# Substitutions at a Tryptophan-Bearing Helical Site: A RidA Family Protein and a Three-Helix Minibinder

The most distinctive residue of this site is a tryptophan, set on a target helix with a second tryptophan one helical turn before it. These broad aromatic rings offer a binder a large nonpolar surface. The target is a RidA family protein from a Chloroflexota bacterium, and the binder is an 86-residue minibinder built from three helices. Structures and binding effects alike are computed here; none has been measured.

Target sequence: MPEQAVDFKAQALFAGLVYNEAGEPVEVAHIGGEAHYAIPDDGFLRHVEAHVVDDAVLVQLQEQVSAVQDELVQAMLSMLGKEDIFTKAALEASVRNLKENVRQSQQAQWQPWLRMLGFRVVVNVHGEVVEVIYPEQPEGDE

Starting binder sequence: QEEAAEEMEEYFAALEEEMEEEEEEEEDGEGDFYRRRRRRRIRRRIRRIRRLLVIAIAFLAVQFANNPPDPPLGRELMDIVIAFIQ

The predicted pose of the binder on its target:
Amino acid sequence: MPEQAVDFKAQALFAGLVYNEAGEPVEVAHIGGEAHYAIPDDGFLRHVEAHVVDDAVLVQLQEQVSAVQDELVQAMLSMLGKEDIFTKAALEASVRNLKENVRQSQQAQWQPWLRMLGFRVVVNVHGEVVEVIYPEQPEGDE
Amino acid sequence: QEEAAEEMEEYFAALEEEMEEEEEEEEDGEGDFYRRRRRRRIRRRIRRIRRLLVIAIAFLAVQFANNPPDPPLGRELMDIVIAFIQ
């Protein structure tokens, strides 16, 4: 049974992972009990509600994941060494509902893992997500 | 940990070959221009899948540890994430 006490407005899902367009880190501040990203803007800090930024990131992630869902599920099955239909269905459901599942869980557990994997979010001074970065091995010219 | 990475590379190598065969049948024009264009498109898609795979596994591993599905997969996915980080 999911925990019903999670207040997603009090949490910044991507704390420590957000940067402005100049590459400066975006810190989290709590205002009125709600998390905000404090976005550096020419010596000032522009505060944007974290849940707004977080939702935009999750929408982009869900869209990208859905676009390649079959490939992701098959890759995961291969890495797990499994081919049964029950494991496949569980992975498919989880991939399909990624955004909602993230919103309903304890968000703090993702941040250290995402940071180590090289995940970053770039925002502009209005709190709009400009880019979601998933660094991999450098690509060479072909 | 190296075994998971090798499985991933083998899977993506096979996927690239499969996608090249499918698109060759659908749109293959003659000559190097069409072959290079198709290959570039396929590699771009595979890079997208690679970028998303590790992140998706991290999210699912934590979610499955907190709310295990049936069958239970959280520990196995967590082990994969840990292997990628180490």

The two tryptophans are the target's W110 and W113. Around them lie the nonpolar target residues L61, L98, L114, M116 and L117, and farther along are M76, M79 and L80. The surface also has polar and charged parts: E71, K82, S94, N101 and Q109, and a loop that carries Y134, P135, E136, Q137 and E139. In the starting model, helix 2 of the binder crosses the middle of this surface, with its F59 against W110 and its Q63 hydrogen-bonded to N101. Helix 1 lies near E71, Q74, A75 and M79, while helix 3 spans from L80 to W113 and L117. In each trial below, the mutant is compared with the parent sequence, meaning the best design so far.

1. The first mutant carries R45I and L52M, both on helix 2. If these substitutions are introduced, the predicted verdict for binding will be no change. In the parent sequence, R45 forms a salt bridge with the target's E71, and I45 makes no lasting contact in its place. L52 lies against the target's Q64 and Y134; M52 keeps both and adds V68 and L72. The added nonpolar contact may offset the lost charge pair, though the two effects cannot be separated here. The parent sequence stays as it was.

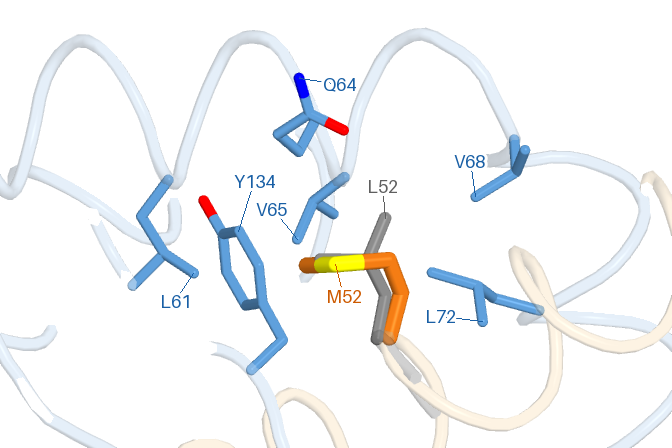
Close-up of L52M near target residues Q64, V68, L72 and Y134, with the old side chain gray, the new one orange and the target's residues blue. Here and below, any dashes link polar atoms that lie close in one sampled model; the text follows the consensus of the predictions, so the two can differ.

2. The second mutant carries R51Q alone, on helix 2. In this model, R51Q appears to leave the binder better at binding the target. R51 rests against the target's Y134 and E136, whereas Q51 touches only Y134. Giving up an arginine beside a glutamate would not usually be expected to help, so the contacts do not explain the predicted gain. Q51 is carried into the new parent sequence.

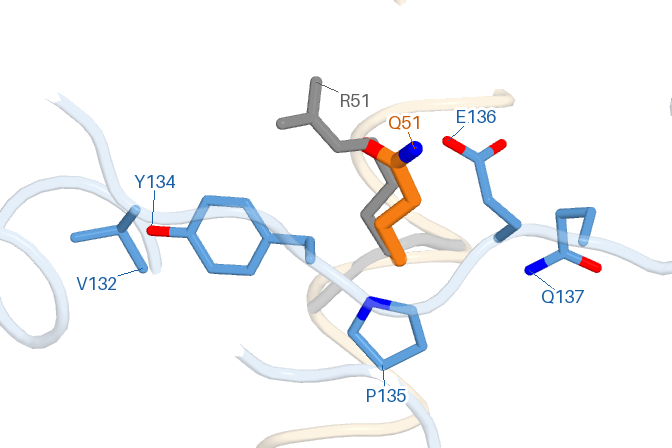
Close-up of R51Q beside target residues Y134 and E136.

3. The third mutant combines A4I on helix 1 with E76R and F84Y on helix 3. What it is predicted to do to binding, relative to the parent sequence, is essentially nothing. A4 touches the target's M79, a contact I4 does not hold. E76 sits on L80; R76 stays there but comes close to K82, a like charge. F84 leaves M79 when it becomes Y84, which reaches L117 and P135 and hydrogen-bonds to the backbone of E136. The new hydrogen bond may be balanced by the unfavorable charge at position 76. The parent sequence is kept.

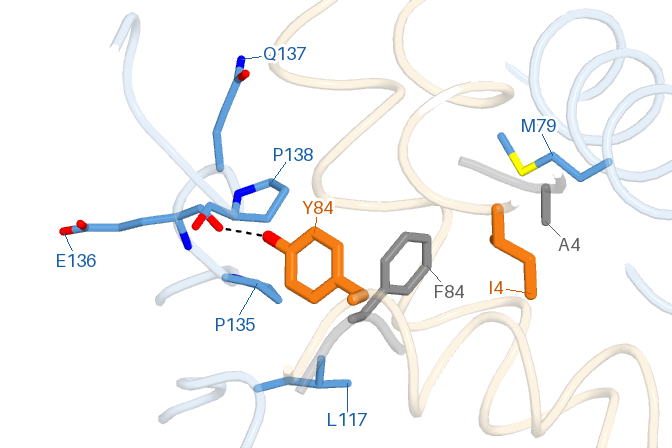
Close-up of F84Y and A4I, with target residues M79, L117, P135 and E136 among those drawn.

4. The fourth mutant carries N66Q at the end of helix 2, with M78Y and F84Y on helix 3. If these are introduced, the expected verdict for binding will be no change. N66 hydrogen-bonds to the target's Q109, while Q66 only grazes S105 and Q109. Y78 stays on W113, as M78 did, and Y84 exchanges M79 for L117. An aromatic ring at position 78 plausibly suits a tryptophan as well as methionine does. None of the three substitutions is adopted.

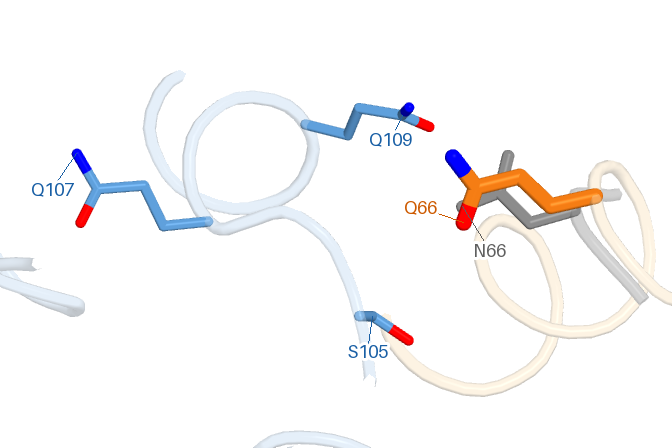
Close-up of N66Q near target residues S105, Q107 and Q109.

5. The fifth mutant joins V62L on helix 2 to L77A on helix 3. In this model, the pair appears to leave the binder far worse at binding the target. L62 keeps the contacts of V62 with the target's W110 and Q109. L77 packs against L80, but A77 scarcely reaches it, and the binder's E76 also loses its contact with L80. The shortened side chain at position 77 is a reasonable suspect, although V62L is not cleared by a shared trial. The parent sequence remains in place.

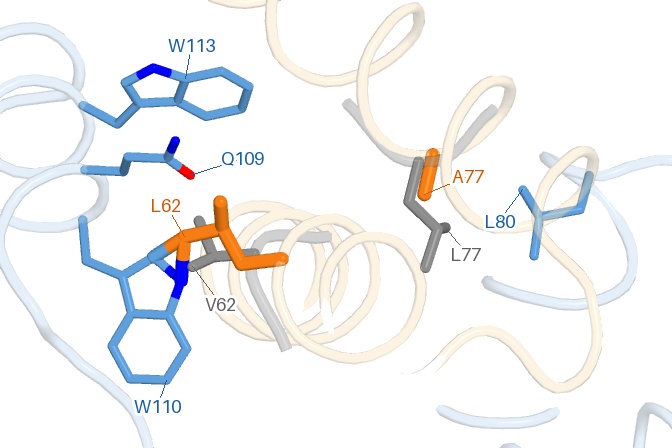
Close-up of V62L and L77A, with target residues L80, Q109, W110 and W113.

6. The sixth mutant carries R48V and Q51T on helix 2 and F84M on helix 3. What this mutant is predicted to do to binding, relative to the parent sequence, is reduce it greatly. In the parent sequence, R48 lies at the margin of the target's Q64, Q51 rests on Y134, and F84 covers M79. The mutant yields no reliable model of the complex, so its new contacts cannot be read and no single substitution can be blamed. The parent sequence is retained.

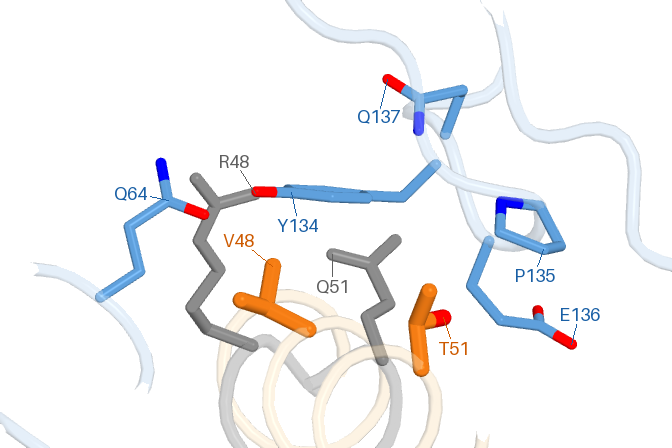
Close-up of Q51T and R48V, with target residues Q64, Y134, P135, E136 and Q137.

7. The seventh mutant makes two small nonpolar exchanges, I55V on helix 2 and I85L on helix 3. If they are introduced, the predicted verdict for binding will be improvement. I55 touches the target's F119, Y134 and P135; V55 keeps all three and adds L61. L85 holds the same contacts as I85, with W113, M116 and L117. The slimmer valine may fit its nonpolar pocket better, but the gain belongs to the pair. Both substitutions enter the new parent sequence.

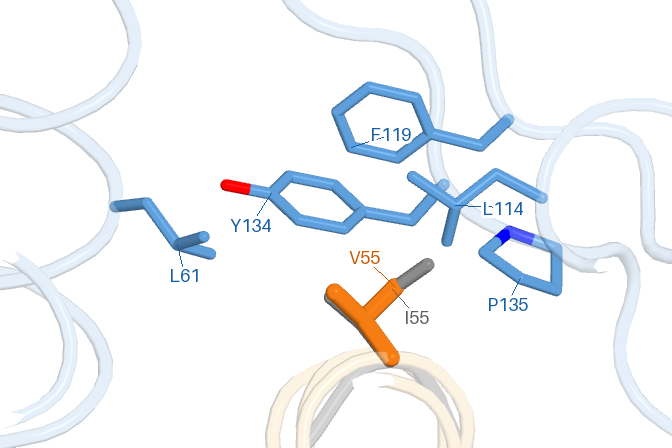
Close-up of I55V among target residues L61, L114, F119, Y134 and P135.

8. The eighth mutant carries Q63E alone, in the middle of the helix 2 interface. In this model, Q63E appears to leave the binder no better or worse at binding the target. Q63 hydrogen-bonds to the target's S94 and N101, and E63 does the same. Both side chains can pair with these polar partners, which probably accounts for the even result. Small shifts elsewhere, such as the loss of the bond between the binder's N66 and the target's Q109, do not alter the verdict. Q63 stays.

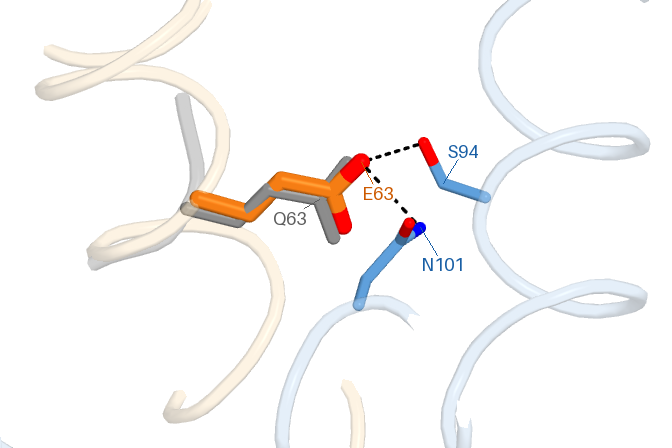
Close-up of Q63E beside target residues S94 and N101.

9. The ninth mutant carries A56V and V62A, both on helix 2. What it is predicted to do to binding, relative to the parent sequence, is improve it. A56 has no lasting contact, whereas V56 reaches the target's M76. V62 touches Q109 and W110; A62 keeps only W110. Nearby, the binder's A61 now meets W113 and its V55 meets L114, although I82 and L85 let go of W113. A smaller residue at position 62 may allow a closer fit beside the tryptophans. Both substitutions are carried forward together.

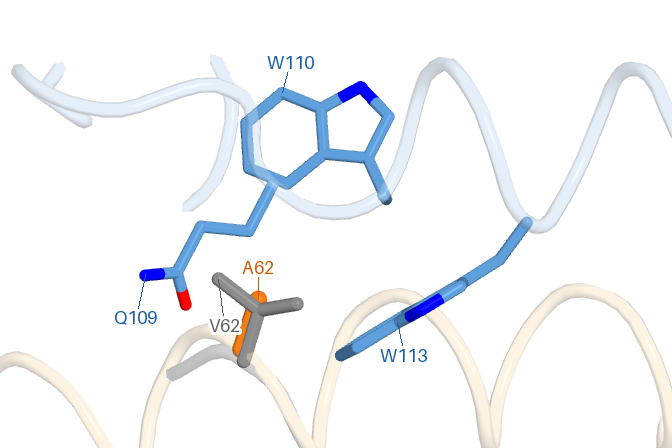
Close-up of V62A near target residues Q109, W110 and W113.

10. The tenth mutant carries R47P and V54L on helix 2 and E76Q on helix 3. If these are introduced, the modelled verdict for binding will be severe impairment. R47 forms a salt bridge with the target's E136 and lies on E139; P47 holds neither. L54 keeps L117 but loses P135, and Q76 replaces a salt bridge to K82 with a hydrogen bond. Proline fits poorly within a helix, which makes R47P a likely contributor, though the trial does not isolate it. The parent sequence is unchanged.

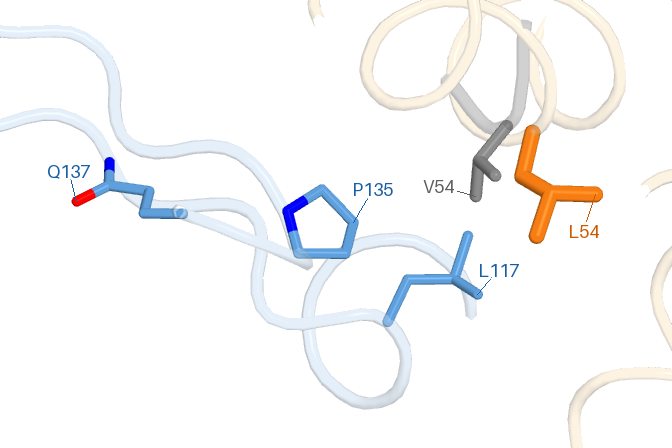
Close-up of V54L near target residues L117, P135 and Q137.

11. The eleventh mutant alters helix 1 only, with A5L, M8E and Y11F. In this model, the three substitutions appear to leave the binder better at binding the target. L5 gains a marginal touch on the target's M79, and E8 stays against M79 as M8 did. Y11 hydrogen-bonds to the backbone of E71 and lies on Q74 and A75; F11 gives up the bond, keeps the packing and adds S78. Phenylalanine may suit this spot because it has no hydroxyl to satisfy. All three enter the new parent sequence, with the credit undivided.

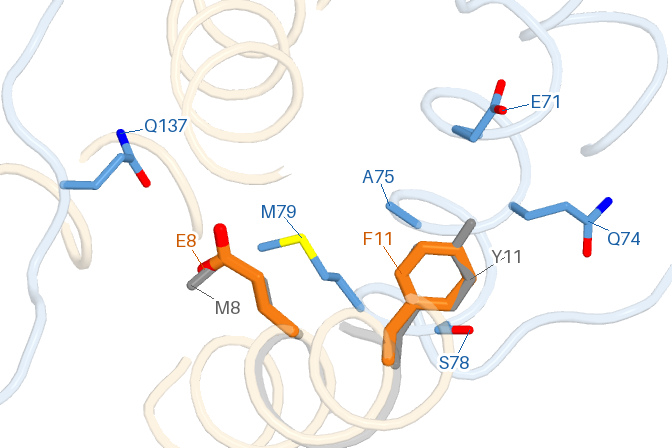
Close-up of Y11F and M8E, with target residues E71, Q74, A75, S78 and M79 among those drawn.

12. The twelfth mutant carries F11D on helix 1 with A58M and A62M on helix 2. What it is predicted to do to binding, relative to the parent sequence, is reduce it greatly. D11 hydrogen-bonds to the target's S78 but loses the packing of F11 on Q74 and A75. Both methionines gain contact: M58 with W110, W113, L114 and L117, and M62 with Q109, W110 and W113. More contact therefore does not bring a better prediction. Exchanging an aromatic ring for a charge may be part of the cost. The parent sequence stands.

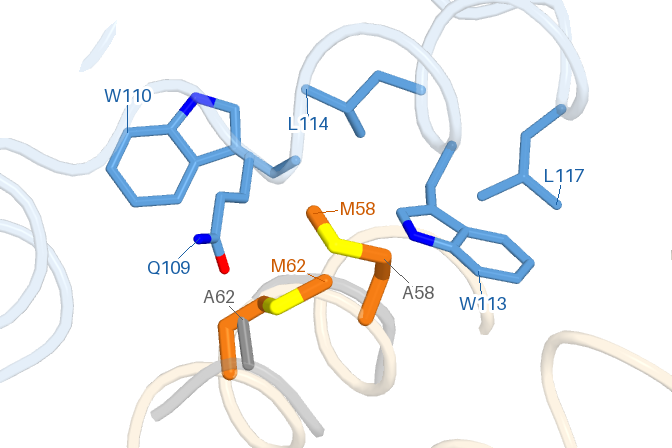
Close-up of A58M and A62M around target residues Q109, W110, W113, L114 and L117.

13. The thirteenth mutant carries E7A on helix 1 and R48H on helix 2. If both are introduced, the predicted verdict for binding will be no change. E7 rests on the target's S78, while A7 only skims S78 and M79. R48 is marginal to Q64, and H48 hydrogen-bonds to it. The new bond may make up for the contact trimmed at position 7. Neither substitution is kept.

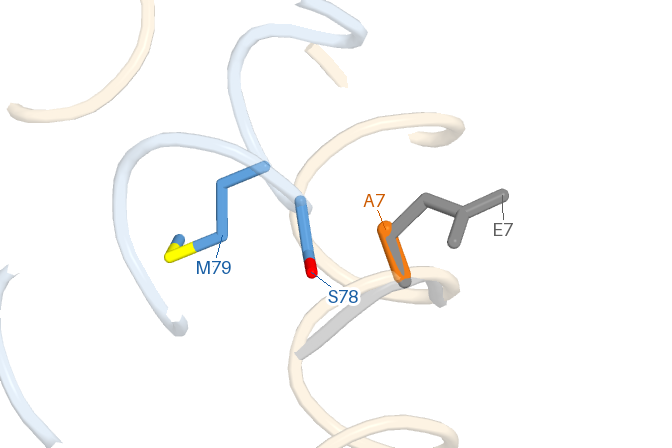
Close-up of E7A near target residues S78 and M79.

14. The fourteenth mutant carries E7A and E26A on helix 1 and V54K on helix 2. In this model, it appears to leave the binder no better or worse at binding the target. A7 again thins the contact with S78, and position 26 touches nothing before or after. V54 packs on L117 and P135; K54 leaves L117, keeps P135, and hydrogen-bonds to Q137 and to the backbone of E136. Polar contacts with the loop may repay the lost nonpolar one. The parent sequence is kept.

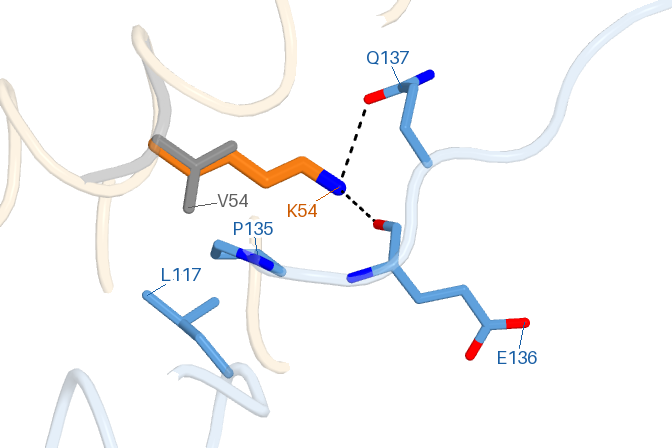
Close-up of V54K, with target residues L117, P135, E136 and Q137.

15. The fifteenth mutant pairs V54K with M78K on helix 3. What it is predicted to do to binding, relative to the parent sequence, is essentially nothing. K54 makes the same exchange as before, giving up L117 for hydrogen bonds at E136 and Q137. K78 stays against the target's W113, where M78 was. The long nonpolar part of a lysine side chain can still cover an aromatic ring, which may be why the charge is tolerated. Both positions revert to the parent residues.

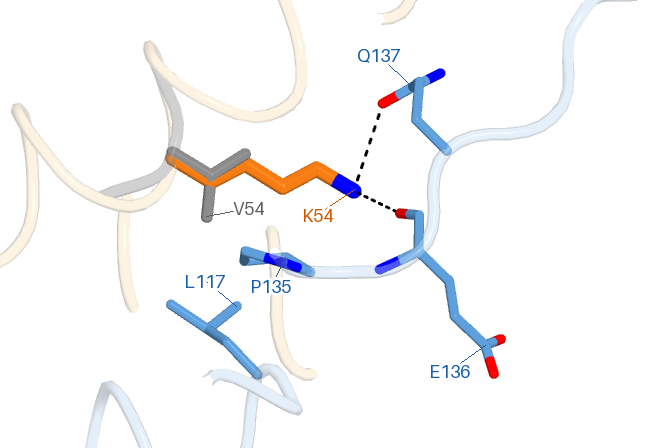
Close-up of V54K in its pairing with M78K, with target residues L117, P135, E136 and Q137.

16. The sixteenth mutant carries E20R on helix 1 and P68G in the loop after helix 2. If these are introduced, the expected verdict for binding will be no change. Neither position has a lasting contact with the target, before or after. Their distance from the interface is the simplest explanation. The parent sequence is unchanged.

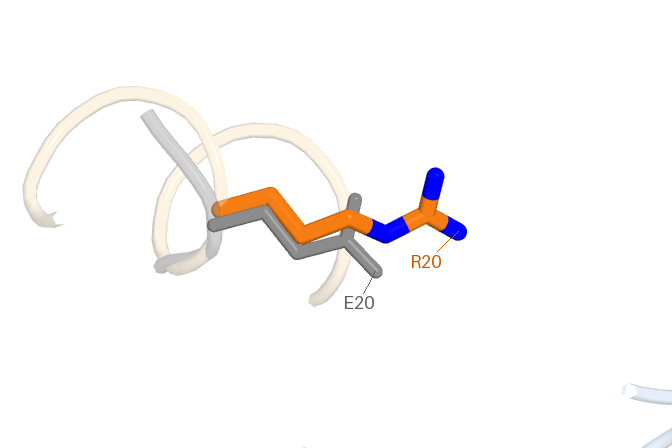
Close-up of E20R, with no target residue near enough to be drawn.

17. The seventeenth mutant carries V54I alone, on helix 2. In this model, V54I appears to leave the binder worse at binding the target. V54 packs on the target's L117 and P135, and so does I54. The contacts therefore do not explain the predicted loss, which is plain but not among the largest. V54 remains.

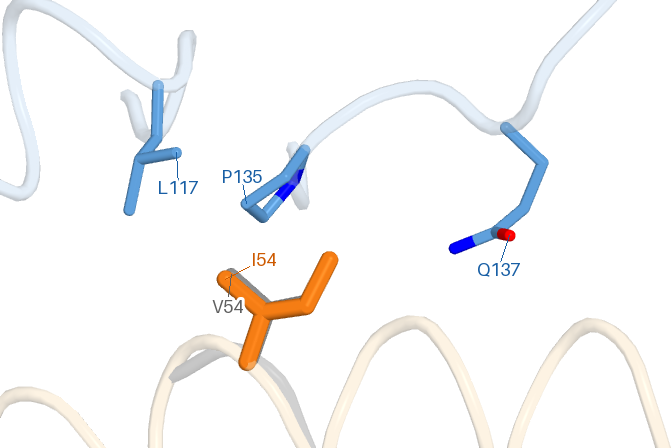
Close-up of V54I near target residues L117, P135 and Q137.

18. The eighteenth mutant carries A4S on helix 1 and L52Q on helix 2. What it is predicted to do to binding, relative to the parent sequence, is reduce it drastically. A4 touches the target's M79, and L52 lies on Q64 and Y134. No dependable model of the mutant complex emerges, so the new contacts are unknown. A polar amide in place of leucine is a plausible cause, but A4S shares the trial. Both parent residues stay.

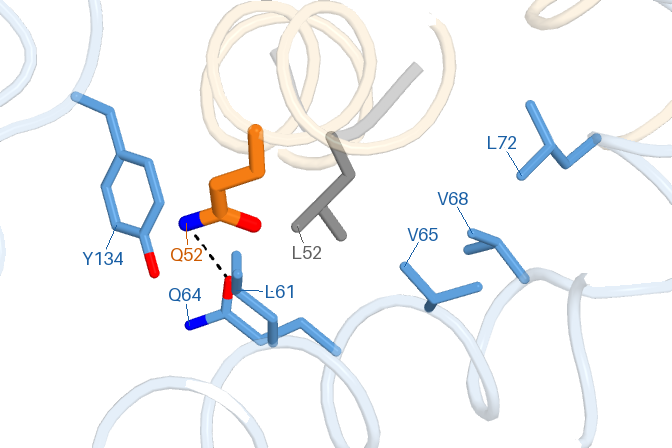
Close-up of L52Q, with target residues Q64, V68, L72 and Y134 among those drawn.

19. The nineteenth mutant carries A58M and Q63E, both on helix 2. If they are introduced, the predicted verdict for binding will be no change. A58 only brushes the target's W110, W113 and L114, while M58 packs firmly on W113 and L114. E63 keeps the hydrogen bonds of Q63 to S94 and N101. The added contact at position 58 may be offset by contacts lost nearby, including that of the binder's V54 with L117. The parent sequence is therefore the final one.

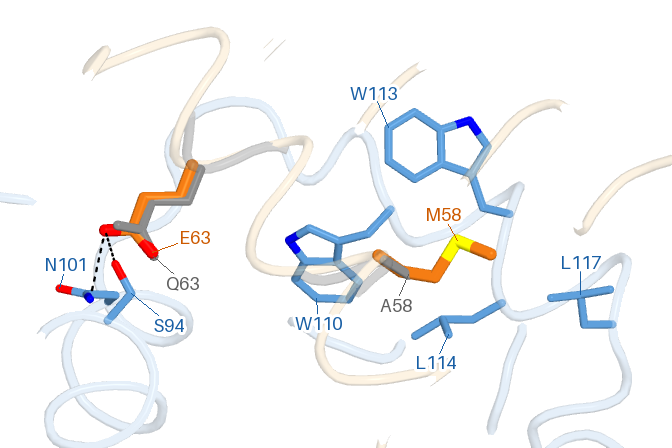
Close-up of Q63E and A58M, with target residues S94, N101, W110, W113 and L114 among those drawn.

The overall best design carries A5L, M8E, Y11F, R51Q, I55V, A56V, V62A and I85L, and is predicted to bind far better than the starting sequence.

Final binder sequence: QEEALEEEEEFFAALEEEMEEEEEEEEDGEGDFYRRRRRRRIRRRIRRIRQLLVVVIAFLAAQFANNPPDPPLGRELMDIVIAFLQ

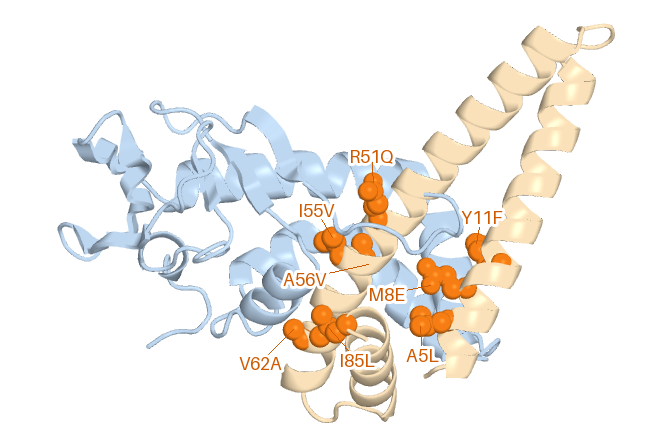
The whole final complex, with the target pale blue, the binder pale orange and the side chains that differ from the start shown as orange spheres.

What does this target want from a binder? The predictions favor a mostly nonpolar helix 2 across the center. There, L52, L53, V55, V56, I57, F59 and L60 meet the target's nonpolar and aromatic residues. Position 52 accepts methionine, but glutamine accompanies a large predicted loss. Position 54 favors valine: isoleucine alone is predicted to be worse, while lysine is tolerated in two combinations. Position 62 seems to favor a small residue, since alanine belongs to an improved pair and leucine and methionine to much weaker sets, though no trial isolates it.

A few polar contacts complete the center. Position 63 needs a side chain that can hydrogen-bond to S94 and N101, and glutamine and glutamate serve equally well. On helix 1, the predictions favor an aromatic residue at position 11, and aspartate there is suspect. On helix 3, L77 covers the target's L80 and is best left large, with the doubt that its alanine variant was tested beside V62L. Position 78, against W113, is more forgiving and accepts methionine, tyrosine or lysine.

The changes to avoid are proline within helix 2, polar replacements for its nonpolar contacts, and added bulk chosen only to increase contact. Each is a tendency in the predictions, and the first two rest on substitutions tested in company.